# Editing a minibinder against a bacterial UPF0033 domain-containing protein

Target, a bacterial UPF0033 domain-containing protein or one domain of it: MPDQRMIDARGAFCPQPLDELVAAISHADIGDVFEVLSSDKGATNDIPTWARKCGHELLGMEEVRGYWSIRVRKSK

Starting minibinder: SRAERERAFSRFMLDAMEFLVEQWEERIESEEGRRVLRELKRVFEEYKRKFFEGASFEELERLGREYWRYDKELQRIQKEDRERRARAQ

Computed backbone of the complex, before any changes:
Amino acid sequence: MPDQRMIDARGAFCPQPLDELVAAISHADIGDVFEVLSSDKGATNDIPTWARKCGHELLGMEEVRGYWSIRVRKSK
Amino acid sequence: SRAERERAFSRFMLDAMEFLVEQWEERIESEEGRRVLRELKRVFEEYKRKFFEGASFEELERLGREYWRYDKELQRIQKEDRERRARAQ
């Protein structure tokens, strides 16, 4: 199974949640999955937009009790 | 090969930096933040130039570390700016 990792960026302001995802995914294998947690709504735009531009897959995005969970798979 | 992986990594970082610079430009408000953003952009442009000139992976990594130092400084400044704004409300 591909590895799944959590990046807890709650309390940070955009674009910091994306900063953290970029740093983590740069060292990951193709197929690895990251869940980013953010309390800044801007991450729900930043992360999907970046993933689309860079060819990564947006697996899902959910609002959970005052924060967002955004899941991305490294595709390349 | 190692060289192919290094080139792919450097290209990944180049594309990521370009996107992040755009996001910072939309969000930085203070004079201190704009000063640091100018330095971040300078380092990004040098990374880009060196990448297309075929610079070594070692040289690109040094520029990347410099980029991330400025990026972390922007994170600190943004946090301070947001805290200041919250207190004024």
């Amino acid at each position: 199974m591909p590895d799944q990792r959590m990046i807890d960026a709650r309390g940070a302001f955009c674009p910091q949640p994306l900063d953290e995802l970029v740093a983590a995914i740069s060292h990951a294998d193709i197929g690895d999955v990251f869940e980013v947690l953010s309390s800044d709504k801007g991450a729900t735009n930043d992360i999907p937009t970046w993933a689309r531009k860079c060819g990564h897959e947006l697996l899902g995005m959910e609002e959970v009790r005052g924060y967002w969970s955004i899941r991305v798979r490294k595709s390349k | 090969s190692r060289a192919e992986r290094e080139r792919a990594f450097s290209r990944f970082m180049l594309d990521a930096m370009e996107f992040l610079v755009e996001q910072w430009e939309e969000r930085i408000e203070s004079e201190e933040g704009r000063r640091v953003l100018r330095e971040l952009k300078r380092v990004f442009e040098e990374y880009k130039r060196k990448f297309f000139e075929g610079a070594s992976f070692e040289e690109l990594e040094r520029l990347g570390r410099e980029y991330w130092r400025y990026d972390k400084e922007l994170q600190r400044i943004q946090k301070e700016d947001r805290e200041r704004r919250a207190r004024a409300q």

All structures and binding changes described here were predicted by computation rather than observed in experiments.

1. The first mutant, F19W with D71Y, was predicted to bind far more weakly than the starting design, which remained the incumbent. Binder F19 had nestled against target L18, T49, W50 and K53, while binder D71 lay near the like-charged target D19. The mutant could not be placed reliably, so any crowding by the larger tryptophan was conjecture.

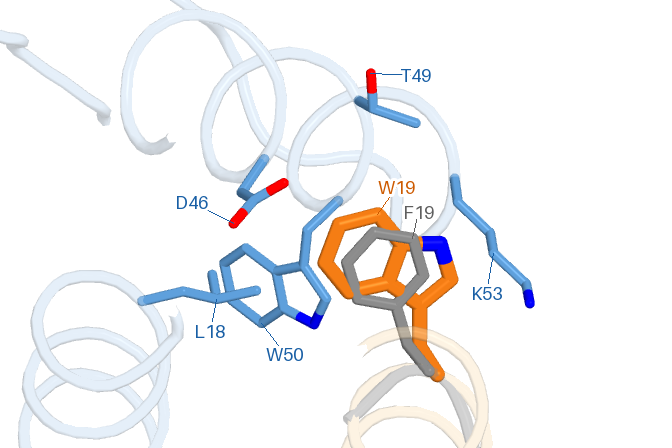
F19W beside target L18, T49, W50 and K53, with the old side chain gray, the new one orange and target residues blue. Here and below, any dashes link polar atoms that lie close in one sampled model; some don't hold up in repeat predictions, and the text doesn't count them.

2. Combining L20F with R82I reduced predicted binding. Binder F20 kept the leucine's contacts with target L18 and D19 and also reached P15 and V22, while I82, like the arginine, leaned on target F13. However, binder A16 and W68 both lost target V22, suggesting that the ring gained its contacts at its neighbours' expense.

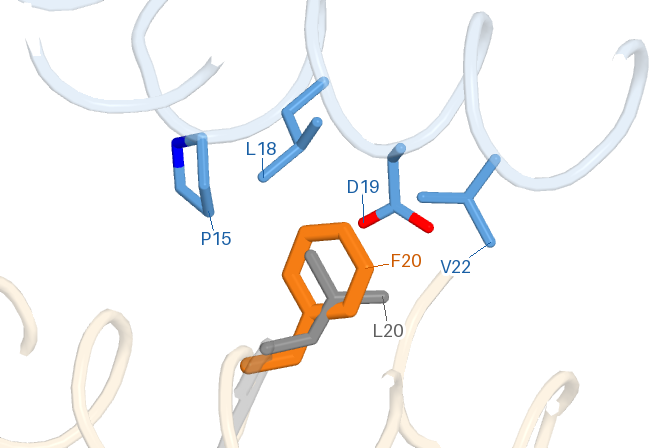
L20F with target P15, L18, D19 and V22.

3. The pair M13Q and Q78E was predicted to be strongly deleterious and gave no dependable complex. Binder M13 had only grazed target S26, whereas Q78 had rested on target F13 and hydrogen-bonded to the C14 backbone. Glutamate cannot donate a hydrogen bond as glutamine can, which may have mattered, although M13Q could also have contributed.

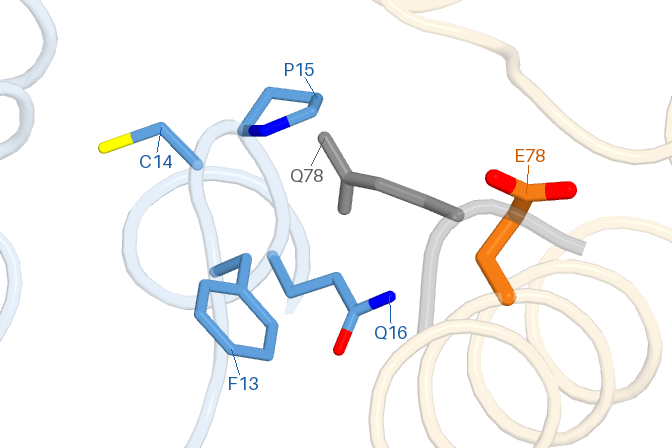
Q78E with target F13, C14, P15 and Q16.

4. With M13Q and L20R, predicted binding was greatly reduced, and the binder's placement was uncertain. Binder L20 had touched target L18 and D19. Arginine might pair with the aspartate, but its charge would be awkward against the leucine. Because M13Q was shared with the previous mutant, it remained a suspect too.

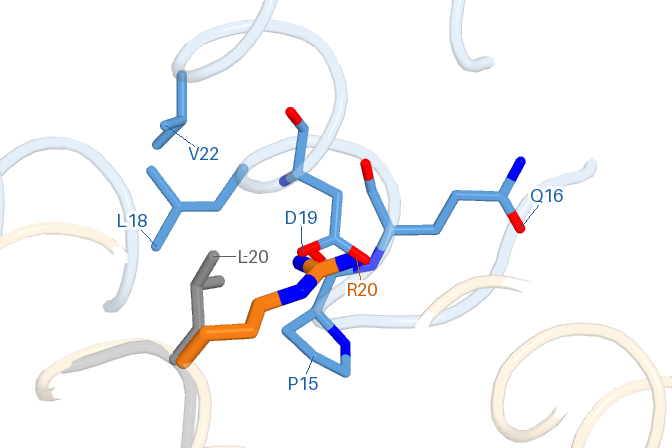
L20R laid onto the incumbent's pose, near target P15, L18 and D19.

5. Together, F9N and Q23W were predicted to strengthen binding greatly, and this mutant became the incumbent. In the binder's first helix, Q23 had contacted only target P15; W23 spread across C14, P15 and D46 and hydrogen-bonded to D46. An indole offers both a broad face and an NH donor, which plausibly suited this loop and its acidic neighbour. Binder N9 traded the phenylalanine's packing against target S26 and H27 for a hydrogen bond to the S26 backbone. Elsewhere, binder F12, M13 and Q75 gained contact with target H56, V22 and P15, respectively, while the losses included binder R27's salt bridge to target D46. Neither edit could be credited alone.

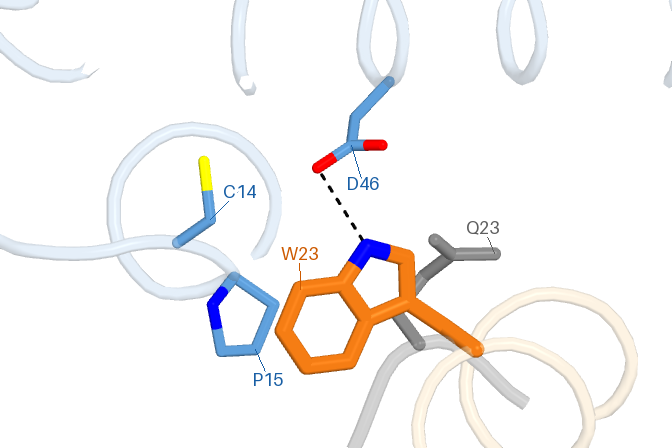
Q23W with target C14, P15 and D46.

6. On this new background, F12Q with W23I was predicted to weaken binding sharply. Binder F12 had covered target V22, I25, S26, W50 and H56; glutamine instead hydrogen-bonded to H56 and the K76 backbone. Binder I23 still touched target P15 and D46 but lost C14 and the hydrogen bond to D46. The new polar contacts apparently did not make up for what was surrendered.

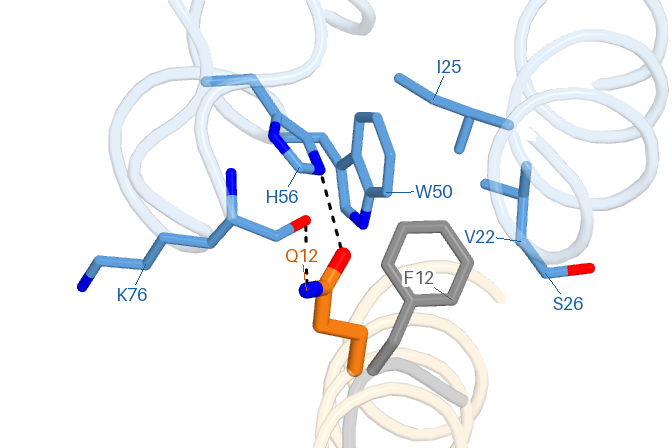
F12Q with target V22, I25, S26, W50, H56 and K76.

7. Predicted binding fell steeply with F19L and W24N, and no trustworthy bound structure emerged. In the incumbent, binder F19 lay against target L18, T49 and W50, and binder W24 against target P15. Replacing both rings with smaller side chains probably removed useful nonpolar surface.

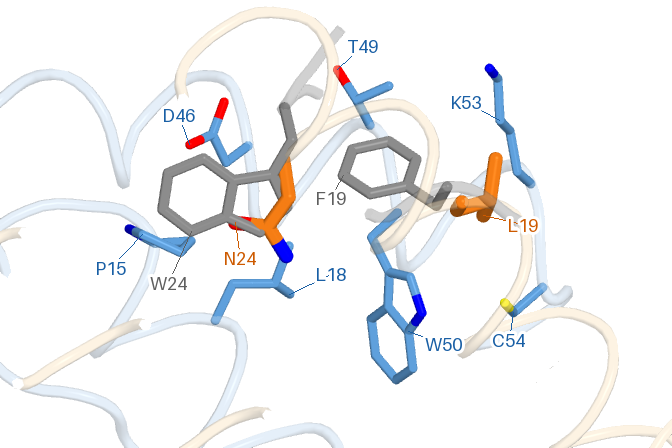
F19L and W24N with target P15, L18, T49 and W50.

8. The mutant carrying D15E and R27D had much weaker predicted binding. Binder D15 had scarcely reached target C54, and the longer glutamate formed a salt bridge with target K76. Binder D27, however, made no lasting contact, and Q75 slipped off target P15. R27 had only brushed target D46, but reversing a charge near that acid may still have been costly.

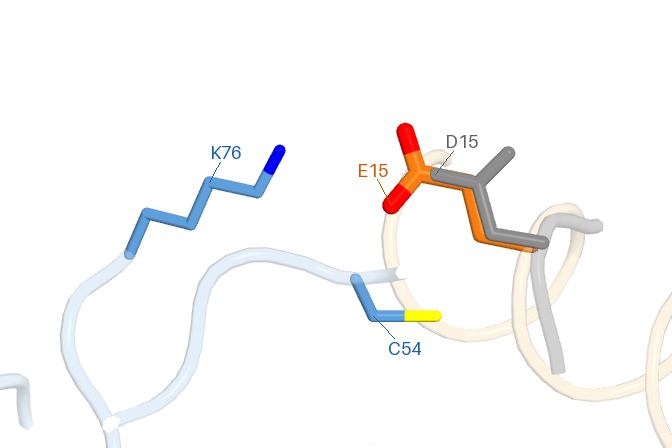
D15E with target C54 and K76.

9. A16V combined with D71S was predicted to be highly deleterious. Binder V16 kept target V22 and added W50, and S71 removed a negative charge near target D19. Both changes looked helpful, and the only packing lost was between binder Q75 and target P15, so the contacts did not explain the size of the drop.

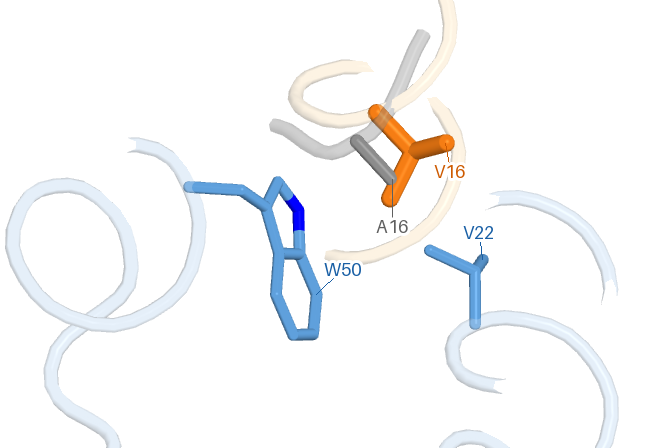
A16V with target V22 and W50.

10. Introducing E22N and R82H lowered predicted binding. Neutral N22 gave up the binder's salt bridge to target K53, while H82 stayed on target F13, joined by binder K79. Binder N9 also lost its bond to the target S26 backbone, and Q75 its contact with target P15. The missing charge pair was one plausible cause.

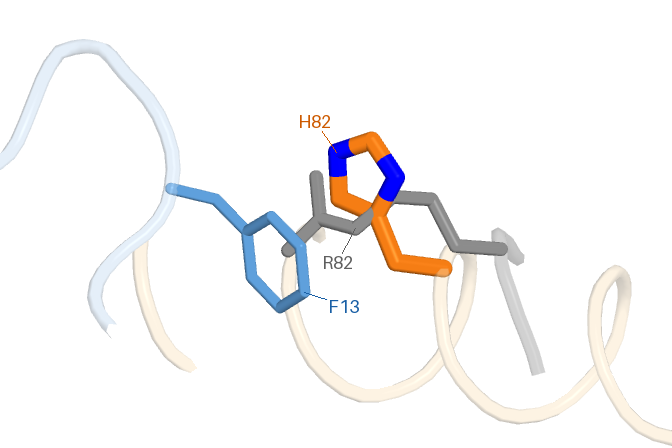
R82H with target F13.

11. E22D and W24E were jointly predicted to weaken binding severely. Binder D22 kept the negative charge but no longer paired with target K53, perhaps because it was too short. Binder E24 still met target P15, though a carboxylate is a poorer partner for proline than an aromatic ring. The bond from binder N9 to target S26 disappeared again.

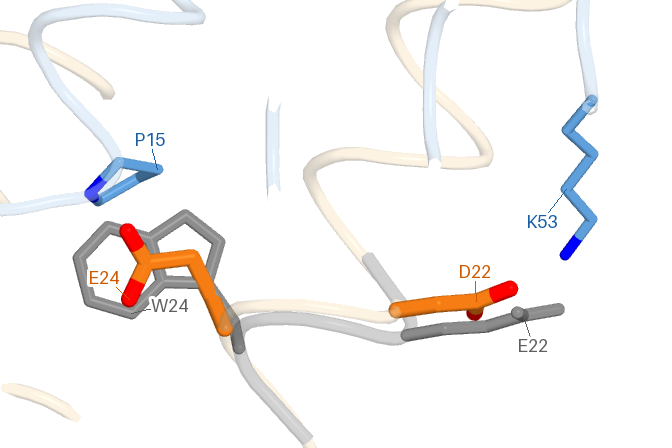
W24E and E22D with target P15 and K53.

12. For D15K with L20D, predicted binding was drastically reduced, leaving no reliable arrangement to inspect. In the incumbent, binder D15 only skimmed target C54, and L20 lightly touched target P15, L18 and D19. An aspartate at position 20 would face nonpolar groups and another acid, a likely mismatch, but the charge reversal at 15 could also have hurt.

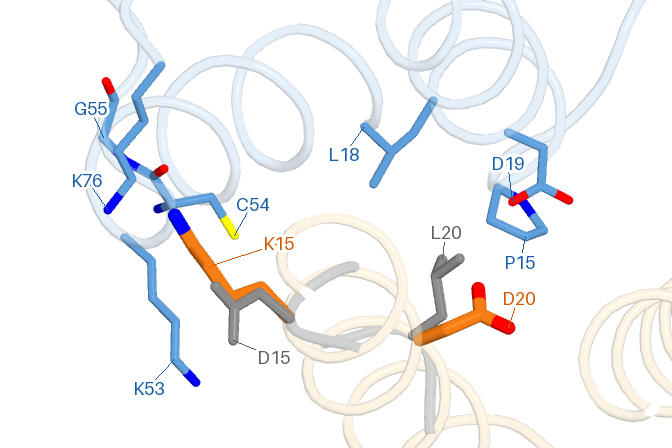
L20D and D15K laid onto the incumbent's pose, near target L18, D19, C54 and K76.

13. F12L paired with A16R was predicted to be very deleterious, and the binding geometry was unresolved. Binder A16 had sat against target V22, next to the patch covered by binder F12. A long, charged arginine may not have fitted where a methyl group had, although the leucine's effect could not be separated.

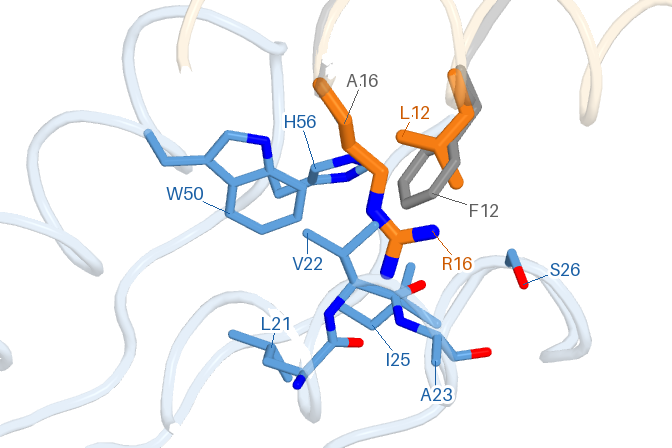
F12L and A16R laid onto the incumbent's pose, near target V22, I25, S26 and W50.

14. With F52E and Q75M, predicted binding improved, and both edits were carried forward. In the binder's third helix, M75 kept the glutamine's packing against target P15 and Q16 but lacked its hydrogen bond to target D19. A flexible nonpolar chain may have suited that surface better. Binder position 52, in the second helix, had no stable target contact before or after, though an indirect effect remained possible.

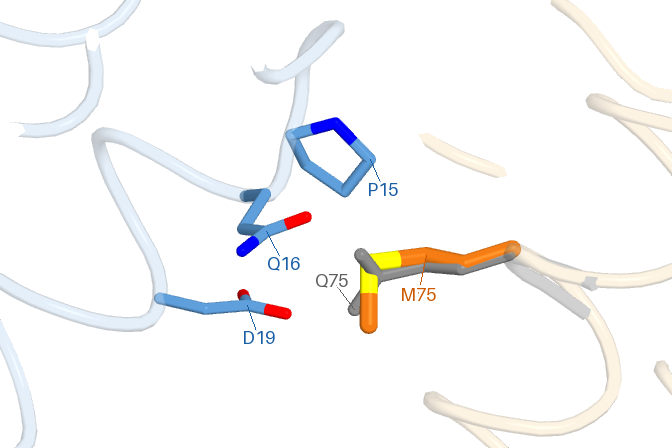
Q75M with target P15, Q16 and D19.

15. W23R together with M75N was predicted to weaken binding. Binder R23 touched target P15 and D46 but lost C14 and the hydrogen bond, and formed no salt bridge despite its charge. Binder N75 regained a hydrogen bond to target D19 while leaving P15. Some packing appeared elsewhere, but binder N9 and E22 lost their polar links to target S26 and K53. The region around target P15 seemed to prefer broader nonpolar cover.

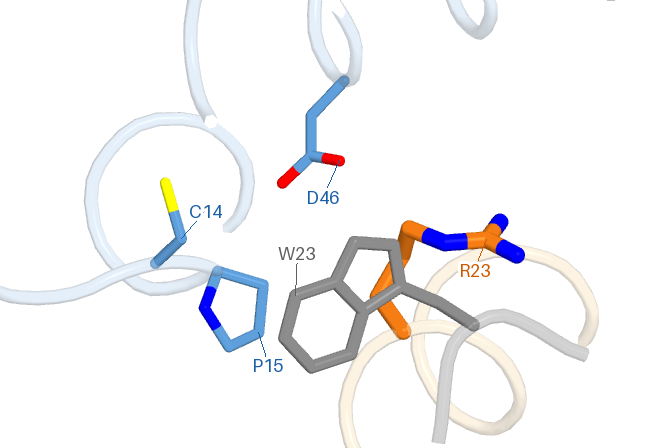
W23R with target C14, P15 and D46.

16. The edits F12V and V43T were predicted to be beneficial, giving a new incumbent. Binder V12 kept only target I25 and S26, and position 43 in the second helix had no persistent target contact either way. Meanwhile, binder N9 gained packing against target S26 and H27 and a hydrogen bond to the A28 backbone. The smaller valine may have let this end of the first helix settle closer, although it was not tested without V43T.

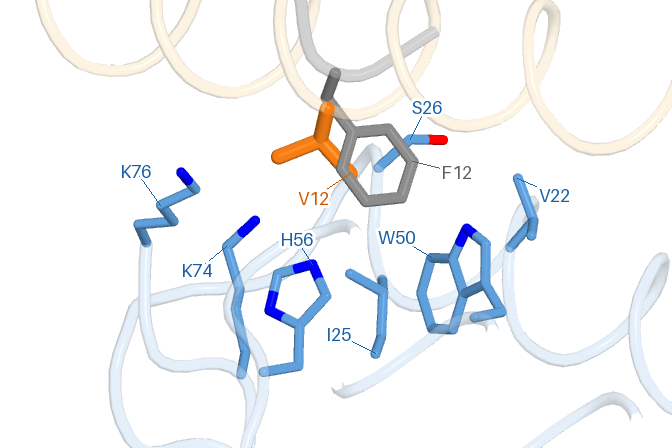
F12V with target V22, I25, S26, W50 and H56.

17. Adding D15W and R27K greatly reduced predicted binding, so the incumbent stood. Binder W15 settled on target C54 and V12 reached target W50, but K27 made no steady contact and binder W23 lost its packing against target D46. The added bulk or the loss of the arginine may have disturbed this more valuable site.

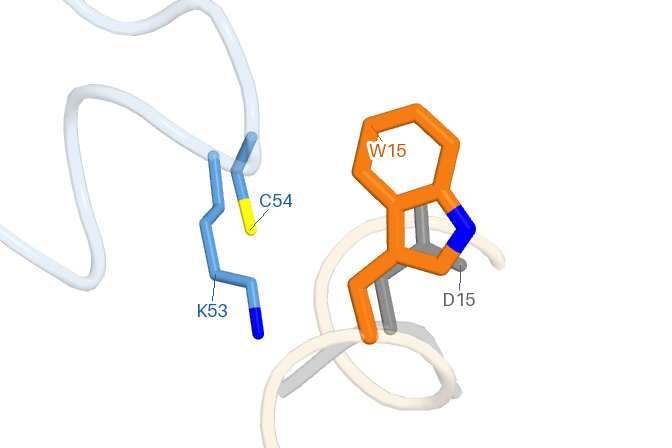
D15W with target K53 and C54.

The best design overall was mutant 16, which carried F9N, F12V, Q23W, V43T, F52E and Q75M. It was predicted to bind far more strongly than the starting design, through a confidently modelled interface.

Final sequence: SRAERERANSRVMLDAMEFLVEWWEERIESEEGRRVLRELKRTFEEYKRKFEEGASFEELERLGREYWRYDKELMRIQKEDRERRARAQ

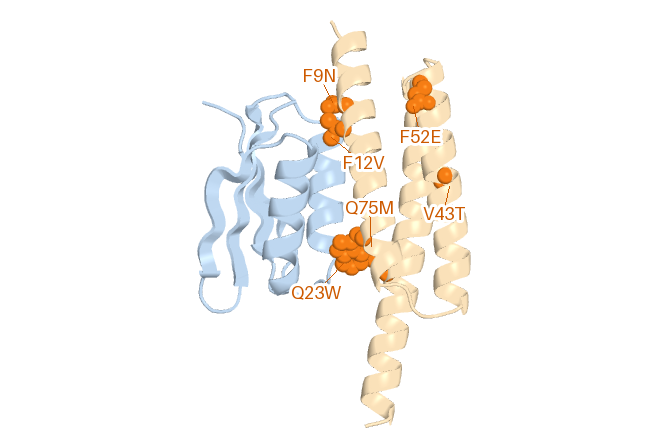
The final complex, with the target pale blue, the binder pale orange and side chains that differ from the start as orange spheres.

Against this target, the predictions favored a first helix with aromatic residues in its middle and smaller ones toward its start. Binder F19 covered target L18, T49, W50 and K53, while W23 and W24 lay against target P15, with W23 also hydrogen-bonding to target D46. Compact nonpolar side chains served at binder V12, against target I25 and S26, and at A16, against target V22 and W50; binder L20 met target L18. The third helix supplied methionine at 75 for target P15 and Q16, tryptophan at 68 for target D19, V22 and A23, and arginine at 82 for target F13.

Around this core, the favored polar residues were a small amide at binder position 9, bonding to target K74 and the S26 and A28 backbone, and a glutamate at 22, long enough to reach target K53. Binder R5 paired with target D29 and binder E61 hydrogen-bonded to target H27, though neither was varied.

The predictions argued against charge at binder positions 16, 20 and 24, extra bulk at 15, 16 and 20, and replacing F19, E22, W23 or R27, with the caution that every edit was tested alongside another. Added contacts were no guarantee of better predicted binding, particularly when established ones were lost in exchange.